The site on polyketide cyclase from Brachybacterium poses a mixed chemical problem: nonpolar side chains lie among acidic ones on a set of strands and loops, and a binder must cover the former without stranding the latter away from water. The binder here was an antibody Fv. All structures and binding effects were computed, not measured, and may be mistaken.

Target sequence: MTAPRLQLVHPVDAPPAIVWEVLTDIAGTPQVLTGVERVELLTDGPYAEGTRWRETRTMLGRSATMELEVAETEPLHRTVIRSAVGKIGYRTVFTLRELVDGDTELRLENVADLPPRGGLRGLGDEVSGRIGLAASKPTMAQDLTDIAAAAARRAR

Starting design: VH: QVQLQQPGAELVKPGTSMKLSCKASGYTFTDAVIHWVKQRPGQGLEWIGMIIPEFDRIKYNENFKSKATLTVDKSSSTAYMQFSSLTSEDSAVYYCVREIYNDEHNVYIMDYWGQGTTLTVSS VL: DIVLTQSPASLAVSLGQRATISCRASESLIYKGYDYLHWYQQKPGQPPKLLIFRASTLESGIPVRFSGSGSRTDFTLTINPVEADDVATYYCHQSRKSPRTFGSGTKLEIK

Folding the sequences together gives this model.
């Protein structure tokens, strides 16, 4: 079953290398992303395919923890992060393209894979609501803004 | 057919401000960058700056930062350059120029120039 | 700023002969394996028209008698054979660094 796709684009005042550093510094995420309370790395070594972490977000007074994993990665160009809660999977694709001025176009695509039957009903209301809020357009737009701001600061 | 429509001529008095227009057609306006270039006889071509319409992202030649303001109106596919306080040194032909990503060669190229506006600043 | 020095400032060439126009950059124009030097033709009363991009790639619709060569700092536009329609001023342009800059131009005339 094909799930809805959300795509957002944000310019960043930094070259792709610096944007990549911000994107792949998982331990630094609480200092970059609004609403991320803490991060627990579950794997050792550098950012690579198979890197996993838990991310706790506080949104609208509620906390949720998700487990995330790097599914695919191409340094400086593209990285795919997946998460799952129960039987529902999400893929978040970040793509970096160099703009005409040497700075970066950062693209985020988010796709949810829903079970054919039951959908979010099988997860319970609290889990379903937290997944929906975390994958919401306002939340992902804020994440892009935060990444862009952090990369711009680092590039100065 | 790609077009960048510019007024042919403008005559203005020193000390006024003026807004030059560049109306694009024949392509998706937000797919390309718009540059502005000044040409005076004997001085060749000078790059004023560029704007990326999708993001309202602007870069200026330092020499023009206090003289020109670049904007776009995406709903009308029109780029603008506004002058602050014109002088006779601003008399020139002004071109808007499209720069677009060429997928075949994976490069940005300046592939189309408007016809230019001849600006005359005369007291 | 990157300075582009064109030579000669003008030249006169007989129909059917070769014209050679030089552009020298004050620093290398190489970025990620390519030279970001471009050539434009400007006929009287007209805007500039792209001929060649990235030193040697011919723009679609431009006759093959136009060619570009060179690398790093030294570049050449060659017109062979020269035709009457080629009477124009030719400019080199660099997109390697901001601010974008142009050569001073080379005026081609027919003898």
């Amino acid at each position: 079953m094909t799930a809805p796709r959300l795509q957002l684009v944000h310019p960043v005042d930094a070259p792709p290398a610096i944007v990549w550093e911000v994107l792949t510094d998982i331990a630094g995420t609480p200092q970059v992303l609004t609403g991320v309370e803490r991060v627990e790395l579950l794997t050792d070594g550098p950012y690579a395919e198979g890197t996993r972490w838990r991310e706790t977000r506080t949104m609208l007074g509620r906390s949720a923890t998700m487990e995330l994993e790097v599914a695919e990665t191409e340094p400086l160009h593209r990285t795919v992060i997946r998460s799952a809660v129960g039987k529902i999977g999400y893929r978040t694709v970040f793509t970096l393209r160099e703009l005409v001025d040497g700075d970066t176009e950062l693209r985020l695509e988010n796709v949810a894979d829903l079970p054919p039957r039951g959908g979010l009903r099988g997860l319970g209301d609290e889990v379903s609501g937290r997944i929906g809020l975390a994958a919401s357009k306002p939340t992902m737009a804020q994440d892009l803004t935060d990444i862009a701001a952090a990369a711009a600061r680092r590039a100065r | 057919q790609v077009q960048l429509q510019q007024p042919g001529a403008e005559l203005v008095k020193p000390g006024t401000s003026m807004k030059l227009s560049c109306k694009a057609s024949g392509y998706t306006f937000t797919d390309a960058v718009i540059h502005w270039v000044k040409q005076r006889p004997g001085q060749g071509l000078e790059w004023i700056g560029m704007i990326i319409p999708e993001f309202d992202r602007i870069k200026y030649n330092e020499n023009f930062k206090s003289k020109a303001t670049l904007t776009v109106d995406k709903s009308s596919s029109t780029a603008y350059m506004q002058f602050s306080s014109l002088t006779s040194e601003d008399s020139a032909v002004y071109y808007c120029v499209r720069e677009i990503y060429n997928d075949e060669h994976n490069v940005y190229i300046m592939d189309y120039w408007g016809q230019g506006t001849t600006l005359t600043v005369s007291s | 700023d990157i300075v582009l020095t064109q030579s000669p400032a003008s030249l006169a060439v007989s129909l059917g002969q070769r014209a050679t126009i030089s552009c020298r950059a004050s620093e290398s124009l190489i970025y990620k394996g390519y030279d970001y030097l471009h050539w434009y033709q400007q006929k009287p009363g007209q805007p500039p028209k792209l001929l060649i991009f990235r030193a040697s790639t011919l723009e679609s619709g431009i006759p093959v008698r136009f060619s570009g060569s060179g690398s790093r700092t030294d570049f050449t536009l060659t017109i062979n054979p020269v035709e009457a329609d080629d009477v124009a001023t030719y400019y080199c342009h660099q997109s390697r660094k901001s601010p974008r800059t142009f050569g001073s131009g080379t005026k081609l005339e027919i003898k």

Numbering is sequential along each chain. Binder residues carry VH or VL, and unprefixed residues belong to the target.

## Trial 1: Both CDR3 loops

VH I100V and VL S98F replaced two residues with no stable hold on the target. With both in place, the binder was predicted to bind better, and it became the working design. VL Phe98 rested against Asp101, while VH Val100 still made no lasting contact. Elsewhere, VH Tyr108 gained a hydrogen bond to the Glu98 backbone. The added ring may have helped, but neither substitution was tested alone.

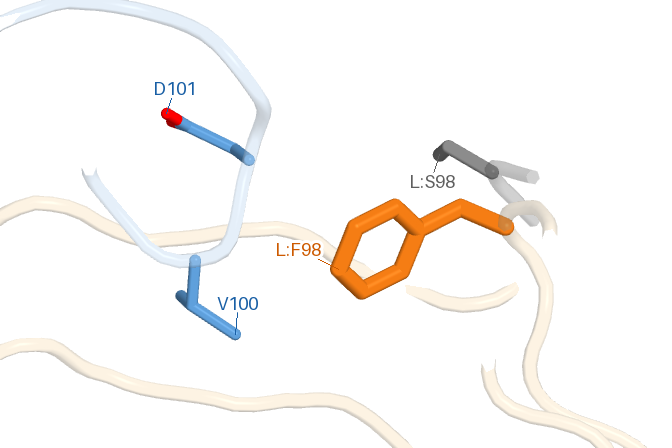
VL S98F beside target Val100 and Asp101, with the old side chain gray, the new one orange and target residues blue. Throughout, dashed lines are the polar contacts of just the one model drawn; the discussion ignores those that don't recur across predictions.

## Trial 2: CDR-H2 and the light chain

This trial combined VH F55Y and R57K with VL Y31N and F98S. VH Phe55 had covered Val9, Pro11 and Glu105, and VH Arg57 had formed salt bridges with Asp13, Asp101 and Asp103. VL Tyr31 had hydrogen-bonded to Glu98, and VL Phe98 had met Asp101. The predicted verdict was unfavorable. Both VH replacements kept their partners, but both VL positions lost theirs, which may explain the decline.

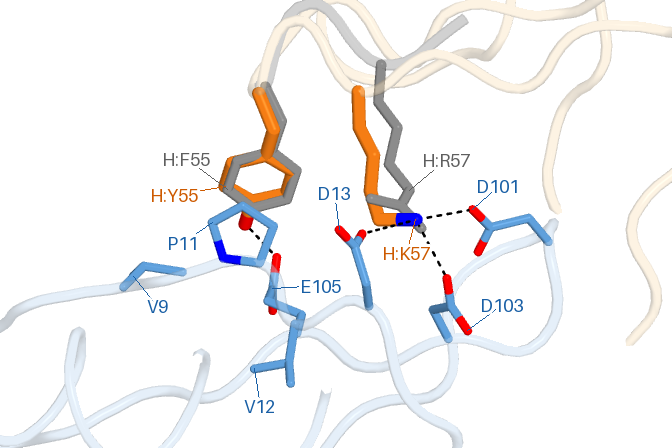
VH R57K and F55Y near target Pro11, Asp13, Asp101, Asp103 and Glu105.

## Trial 3: A charge reversal and a reversion

VH E54K changed a glutamate lying near the similarly charged Glu105, while VL F98S removed the ring beside Asp101. Together they left modelled binding about as it was, and neither was kept. VH Lys54 formed a salt bridge with Glu105, whereas VL Ser98 lost contact, so a gain and a loss may have cancelled.

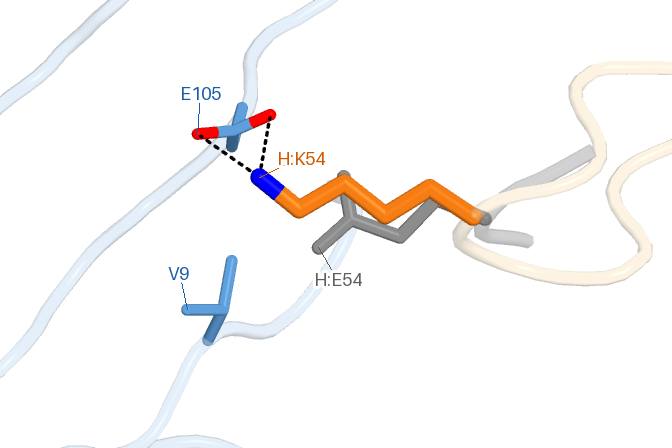
VH E54K near target Val9 and Glu105.

## Trial 4: Three aromatics and an arginine

VH F55W, Y101Q and Y108L came with VL R100L. VH Phe55 had covered Val9, Pro11 and Glu105, while VH Tyr108 had lain against Leu99 and Val100 and bonded to the Glu98 backbone. VL Arg100 had grazed Val100, and VH Tyr101 had no regular partner. Once these were made, the predicted interaction was severely undermined. No reliable pose emerged, so disrupted aromatic packing was only one possible cause.

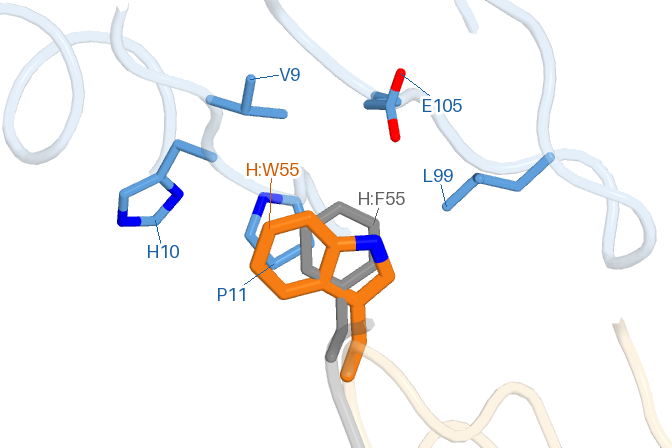
VH F55W with target Val9, His10, Pro11, Leu99 and Glu105.

## Trial 5: Changes in three loops

VH P53V, E54K and Y101F were joined by VL Y34I. VH Glu54 had sat near Glu105, and the other three had no persistent contacts. The computed verdict was improved binding, and all four entered the working design. VH Lys54 paired with Glu105, though close to the positive Arg107. VH Phe101 brushed Arg97, and VH Phe55 additionally reached His10 and Leu99. Turning repulsion into attraction plausibly contributed, as may the broader packing.

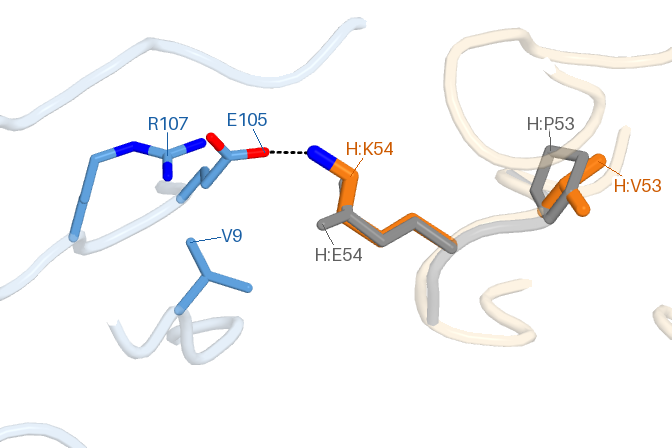
VH E54K and P53V near target Val9, Glu105 and Arg107.

## Trial 6: Two peripheral contacts

VH K59Y and F101L replaced residues that had only skimmed Asp101 and Arg97, respectively. The pair greatly weakened predicted binding. VH Tyr59 hydrogen-bonded to Asp101 and VH Leu101 settled against Arg97, but the salt bridge between VL Lys32 and Glu98 disappeared. These contacts did not readily explain so large a drop.

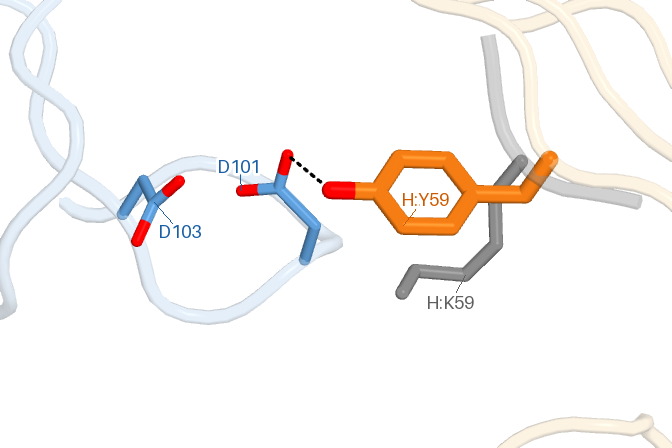
VH K59Y beside target Asp101 and Asp103.

## Trial 7: Proline, alanine and histidines

The substitutions were VH I52P, R57A and F101H, with VL R100H. VH Ile52 had contacted Leu99 and Val100, and VH Arg57 the three aspartates, while VH Phe101 and VL Arg100 had grazed Arg97 and Val100. With these in place, the binder was predicted to bind far worse, and its placement was uncertain. Alanine cannot balance an acidic cluster and proline restricts the backbone, so either could have contributed.

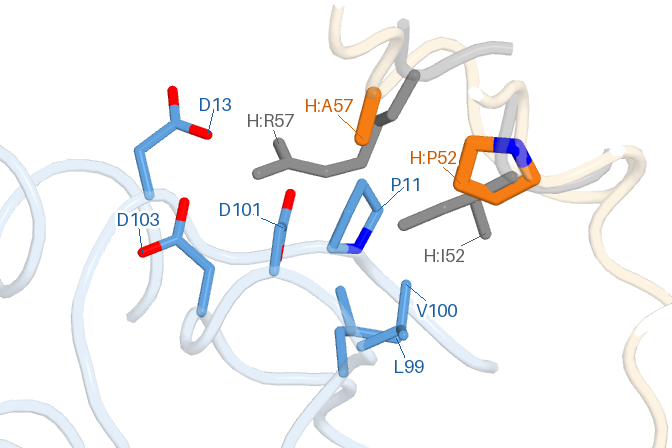
VH R57A and I52P overlaid on the earlier design's pose, near target Asp13, Leu99, Val100, Asp101 and Asp103.

## Trial 8: Redistributing charge

VH F55E and K59S accompanied VL Y31R and F98L. VH Phe55 had spanned Val9, His10, Pro11, Leu99 and Glu105, and VL Phe98 had met Asp101. VH Lys59 and VL Tyr31 had lightly touched Asp101 and Glu98. The modelled verdict was strongly unfavorable, with no dependable pose. A carboxylate would probably suit the largely nonpolar patch poorly, especially beside Glu105, though its effect was not isolated.

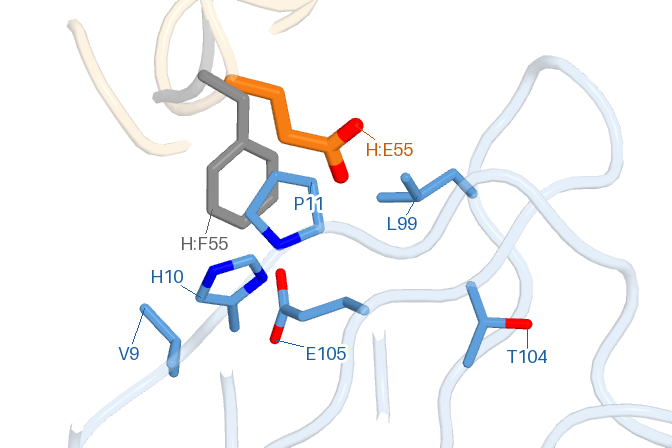
VH F55E overlaid on the earlier design's pose, near target Val9, His10, Pro11, Leu99 and Glu105.

## Trial 9: Charges in the heavy chain

VH K54S, R57D and D103I were made with VL Y31F. VH Lys54 had paired with Glu105 and VH Arg57 with the aspartates, while VH Asp103 and VL Tyr31 had brushed Arg97 and Glu98. Their predicted effect was to weaken binding sharply. The complex could not be modelled with confidence, but removing two positive charges and pointing an acid at an acidic cluster was a likely cause.

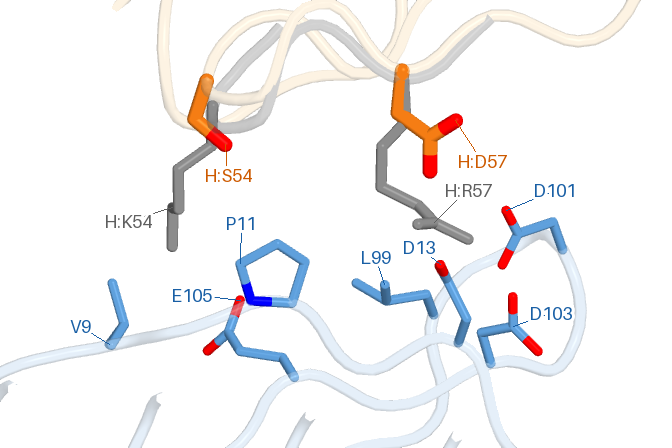
VH R57D and K54S overlaid on the earlier design's pose, near target Asp13, Asp101, Asp103 and Glu105.

## Trial 10: Around Asp101

VH R57Y replaced the arginine bridging the aspartates, and VL F98L the ring against Asp101. Once both were made, the computed interaction was badly undermined. VH Tyr57 lay on Pro11 and hydrogen-bonded to Asp103, VL Leu98 scarcely reached Asp101, and VH Phe55 lost His10 and Leu99. VH Lys59 picked up salt bridges to Asp13 and Asp103, but a neighboring charge apparently could not offset these losses.

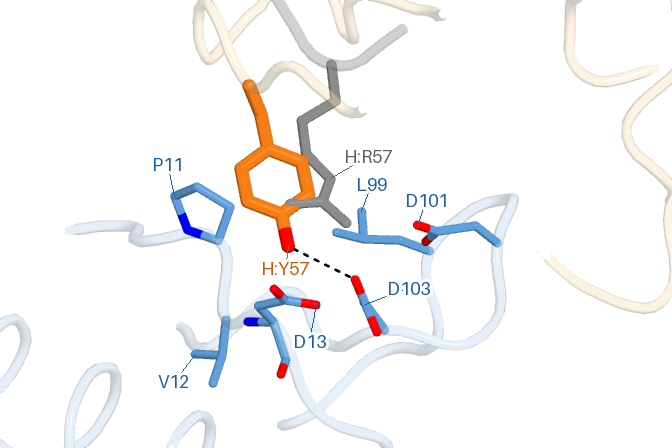
VH R57Y among target Pro11, Asp13, Asp101 and Asp103.

## Trial 11: Around Leu99 and Val100

This trial made VH I52V, F55Y, E99G and Y108K. VH Ile52 and VH Tyr108 had both contacted Leu99 and Val100, VH Phe55 had covered the patch around Pro11, and VH Glu99 had grazed Val100. The predicted verdict was much reduced binding, without a trustworthy pose. Putting lysine and a shorter aliphatic side chain against nonpolar residues may have cost hydrophobic packing.

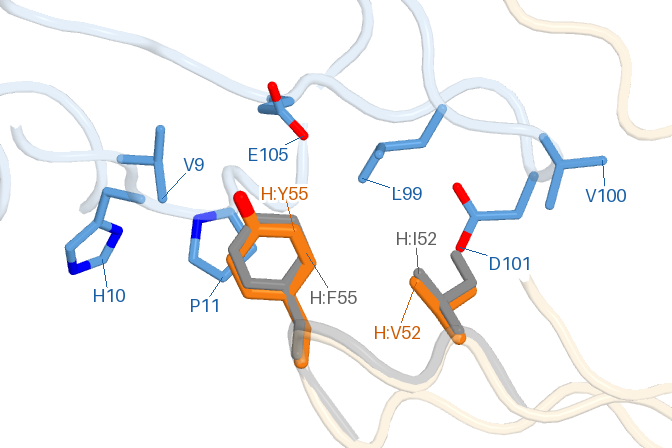
VH F55Y and I52V overlaid on the earlier design's pose, near target Val9, Pro11, Leu99 and Val100.

## Trial 12: One change in each CDR3

VH F101A and VL R100L altered residues in marginal contact with Arg97 and Val100, respectively. They greatly weakened modelled binding and left the pose unresolved. Such faint contacts did not explain the result, although either residue might have supported the shape of the loops.

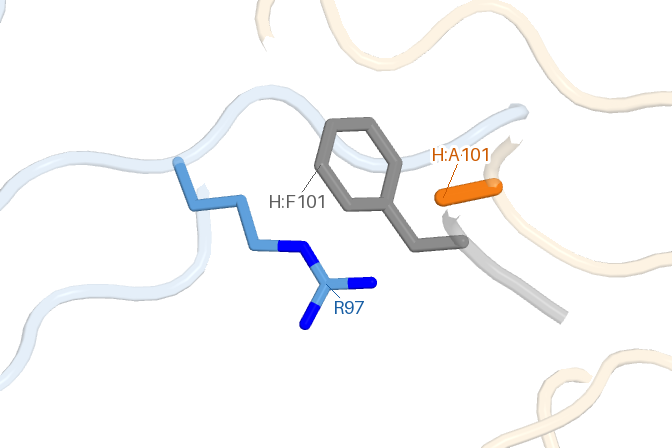
VH F101A beside target Arg97.

## Trial 13: Around Val100 and Asp101

VH V33G and I52M were combined with VL F98G and R100E. VH Val33 had contacted Val100, VH Ile52 both Leu99 and Val100, and VL Phe98 Asp101, while VL Arg100 had skimmed Val100. With these in place, the binder was expected to bind far worse, and no clear pose was found. The glycines probably removed packing surface, and the glutamate added negative charge near an acidic site.

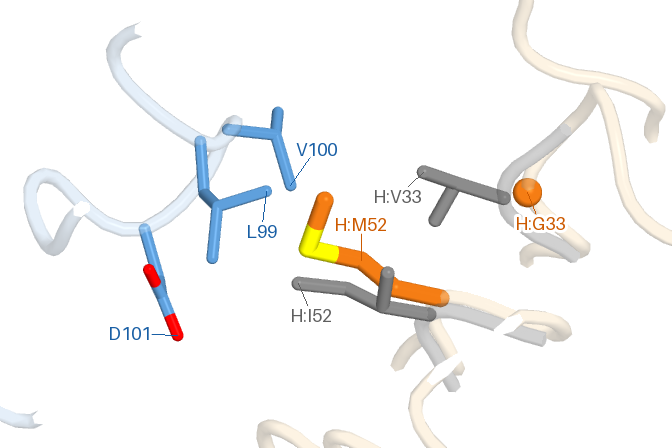
VH I52M and V33G overlaid on the earlier design's pose, near target Leu99, Val100 and Asp101.

## Trial 14: Mostly similar side chains

VH R57K, N102D and D103E came with VL Y36L. VH Arg57 had bridged the aspartates and VH Asp103 had brushed Arg97, while the other two lacked regular partners. The predicted verdict was favorable, and all four joined the working design. VH Lys57 retained the salt bridges, and VL Tyr31 now lay against Glu98 and hydrogen-bonded to it. The other new residues made no lasting contacts, so the benefit may have been indirect.

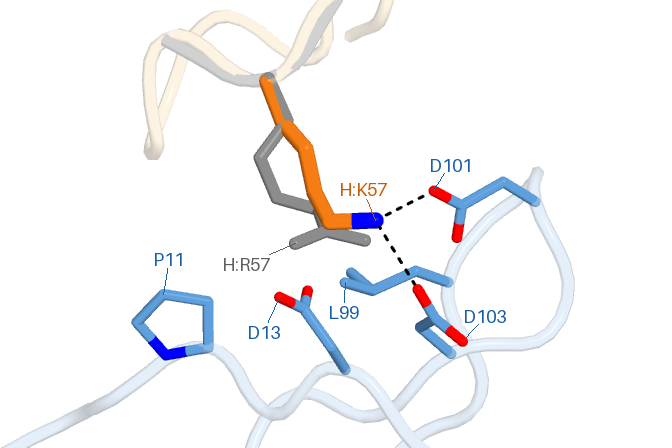
VH R57K among target Asp13, Asp101 and Asp103.

## Trial 15: Two heavy-chain rings

VH F55S replaced the ring over the Pro11 patch, and VH Y108I the ring that lay on Leu99 and Val100 and bonded to the Glu98 backbone. Their computed effect was to weaken binding severely, leaving no credible pose. Serine offers little packing surface and isoleucine has no hydroxyl, so either loss could have mattered.

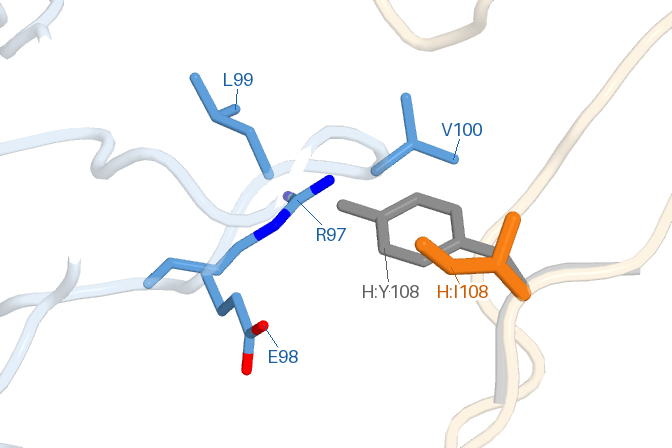
VH Y108I overlaid on the earlier design's pose, near target Arg97, Glu98, Leu99 and Val100.

## Trial 16: Around Glu98 and Val100

VH V33P accompanied VL Y31R, K32R and R100I. VL Tyr31 and VL Lys32 had both held Glu98, while VH Val33 had contacted Val100 and VL Arg100 had grazed it. Once these were made, the predicted interaction was undermined. Both new arginines formed salt bridges with Glu98, VH Pro33 still met Val100, and VL Ile100 lost touch. The extra salt bridge may not have repaid the lost tyrosine packing, though the cause was not isolated.

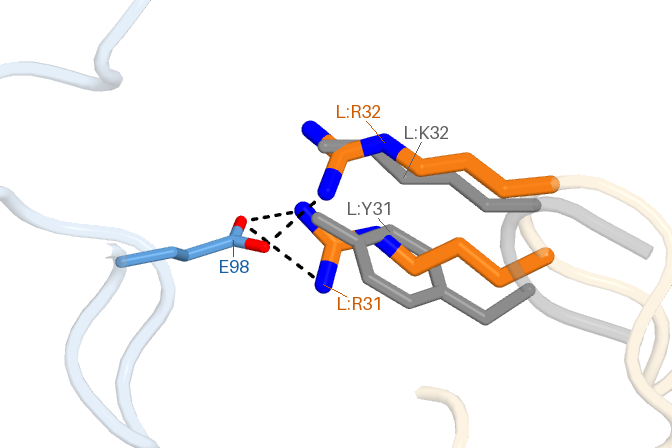
VL Y31R and K32R beside target Glu98.

## Trial 17: Proline and histidine

VH K59P replaced a lysine just touching Asp101, and VL Y31H the tyrosine holding Glu98. The modelled verdict was reduced binding. VL His31 kept the hydrogen bond but not the packing, VH Pro59 had no stable contact, and VH Ile52 exchanged Leu99 for Asp101. The smaller ring or a proline-induced shift could have been responsible.

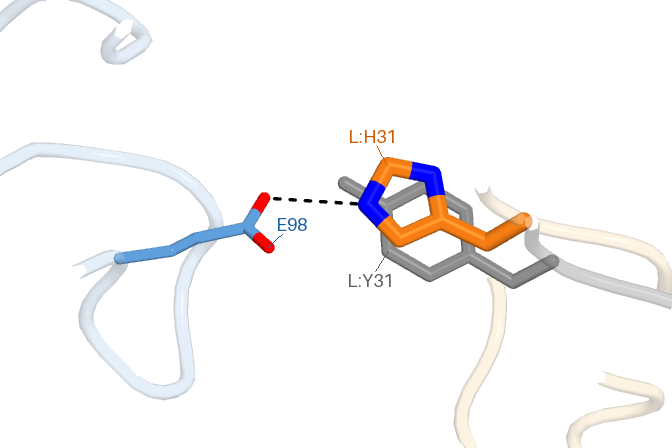
VL Y31H beside target Glu98.

## What the predictions favor

The best design came from trial 14 and was predicted to bind far better than the start, with a confidently modelled interface. It carried VH P53V, E54K, R57K, I100V, Y101F, N102D and D103E, plus VL Y34I, Y36L and S98F.

Final design: VH: QVQLQQPGAELVKPGTSMKLSCKASGYTFTDAVIHWVKQRPGQGLEWIGMIIVKFDKIKYNENFKSKATLTVDKSSSTAYMQFSSLTSEDSAVYYCVREVFDEEHNVYIMDYWGQGTTLTVSS VL: DIVLTQSPASLAVSLGQRATISCRASESLIYKGIDLLHWYQQKPGQPPKLLIFRASTLESGIPVRFSGSGSRTDFTLTINPVEADDVATYYCHQSRKFPRTFGSGTKLEIK

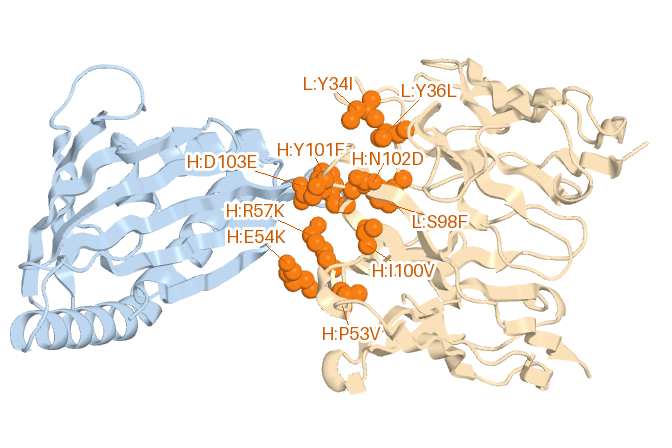
The final complex, with the target pale blue, the binder pale orange and side chains that differ from the start as orange spheres.

The predictions favor a nonpolar center bordered by positive charge. Aliphatic VH Val33, VH Met50 and VH Ile52 gather around Val100. Aromatic VH Phe55 covers Val9 through Pro11, VH Tyr108 covers Leu99 and Val100, and VL Phe98 rests on Asp101. Around them, lysine or arginine at VH 57 meets the three aspartates, VH Lys54 pairs with Glu105, and VL Tyr31 and VL Lys32 hold Glu98.

They disfavor a neutral or acidic residue at VH 57 and the loss of the rings at VH 55 and VH 108. Every variant that replaced VH Lys59, VL Tyr31 or VL Arg100 also fared worse, so even light contacts deserve caution. Because substitutions always came in groups, these preferences remain inferences.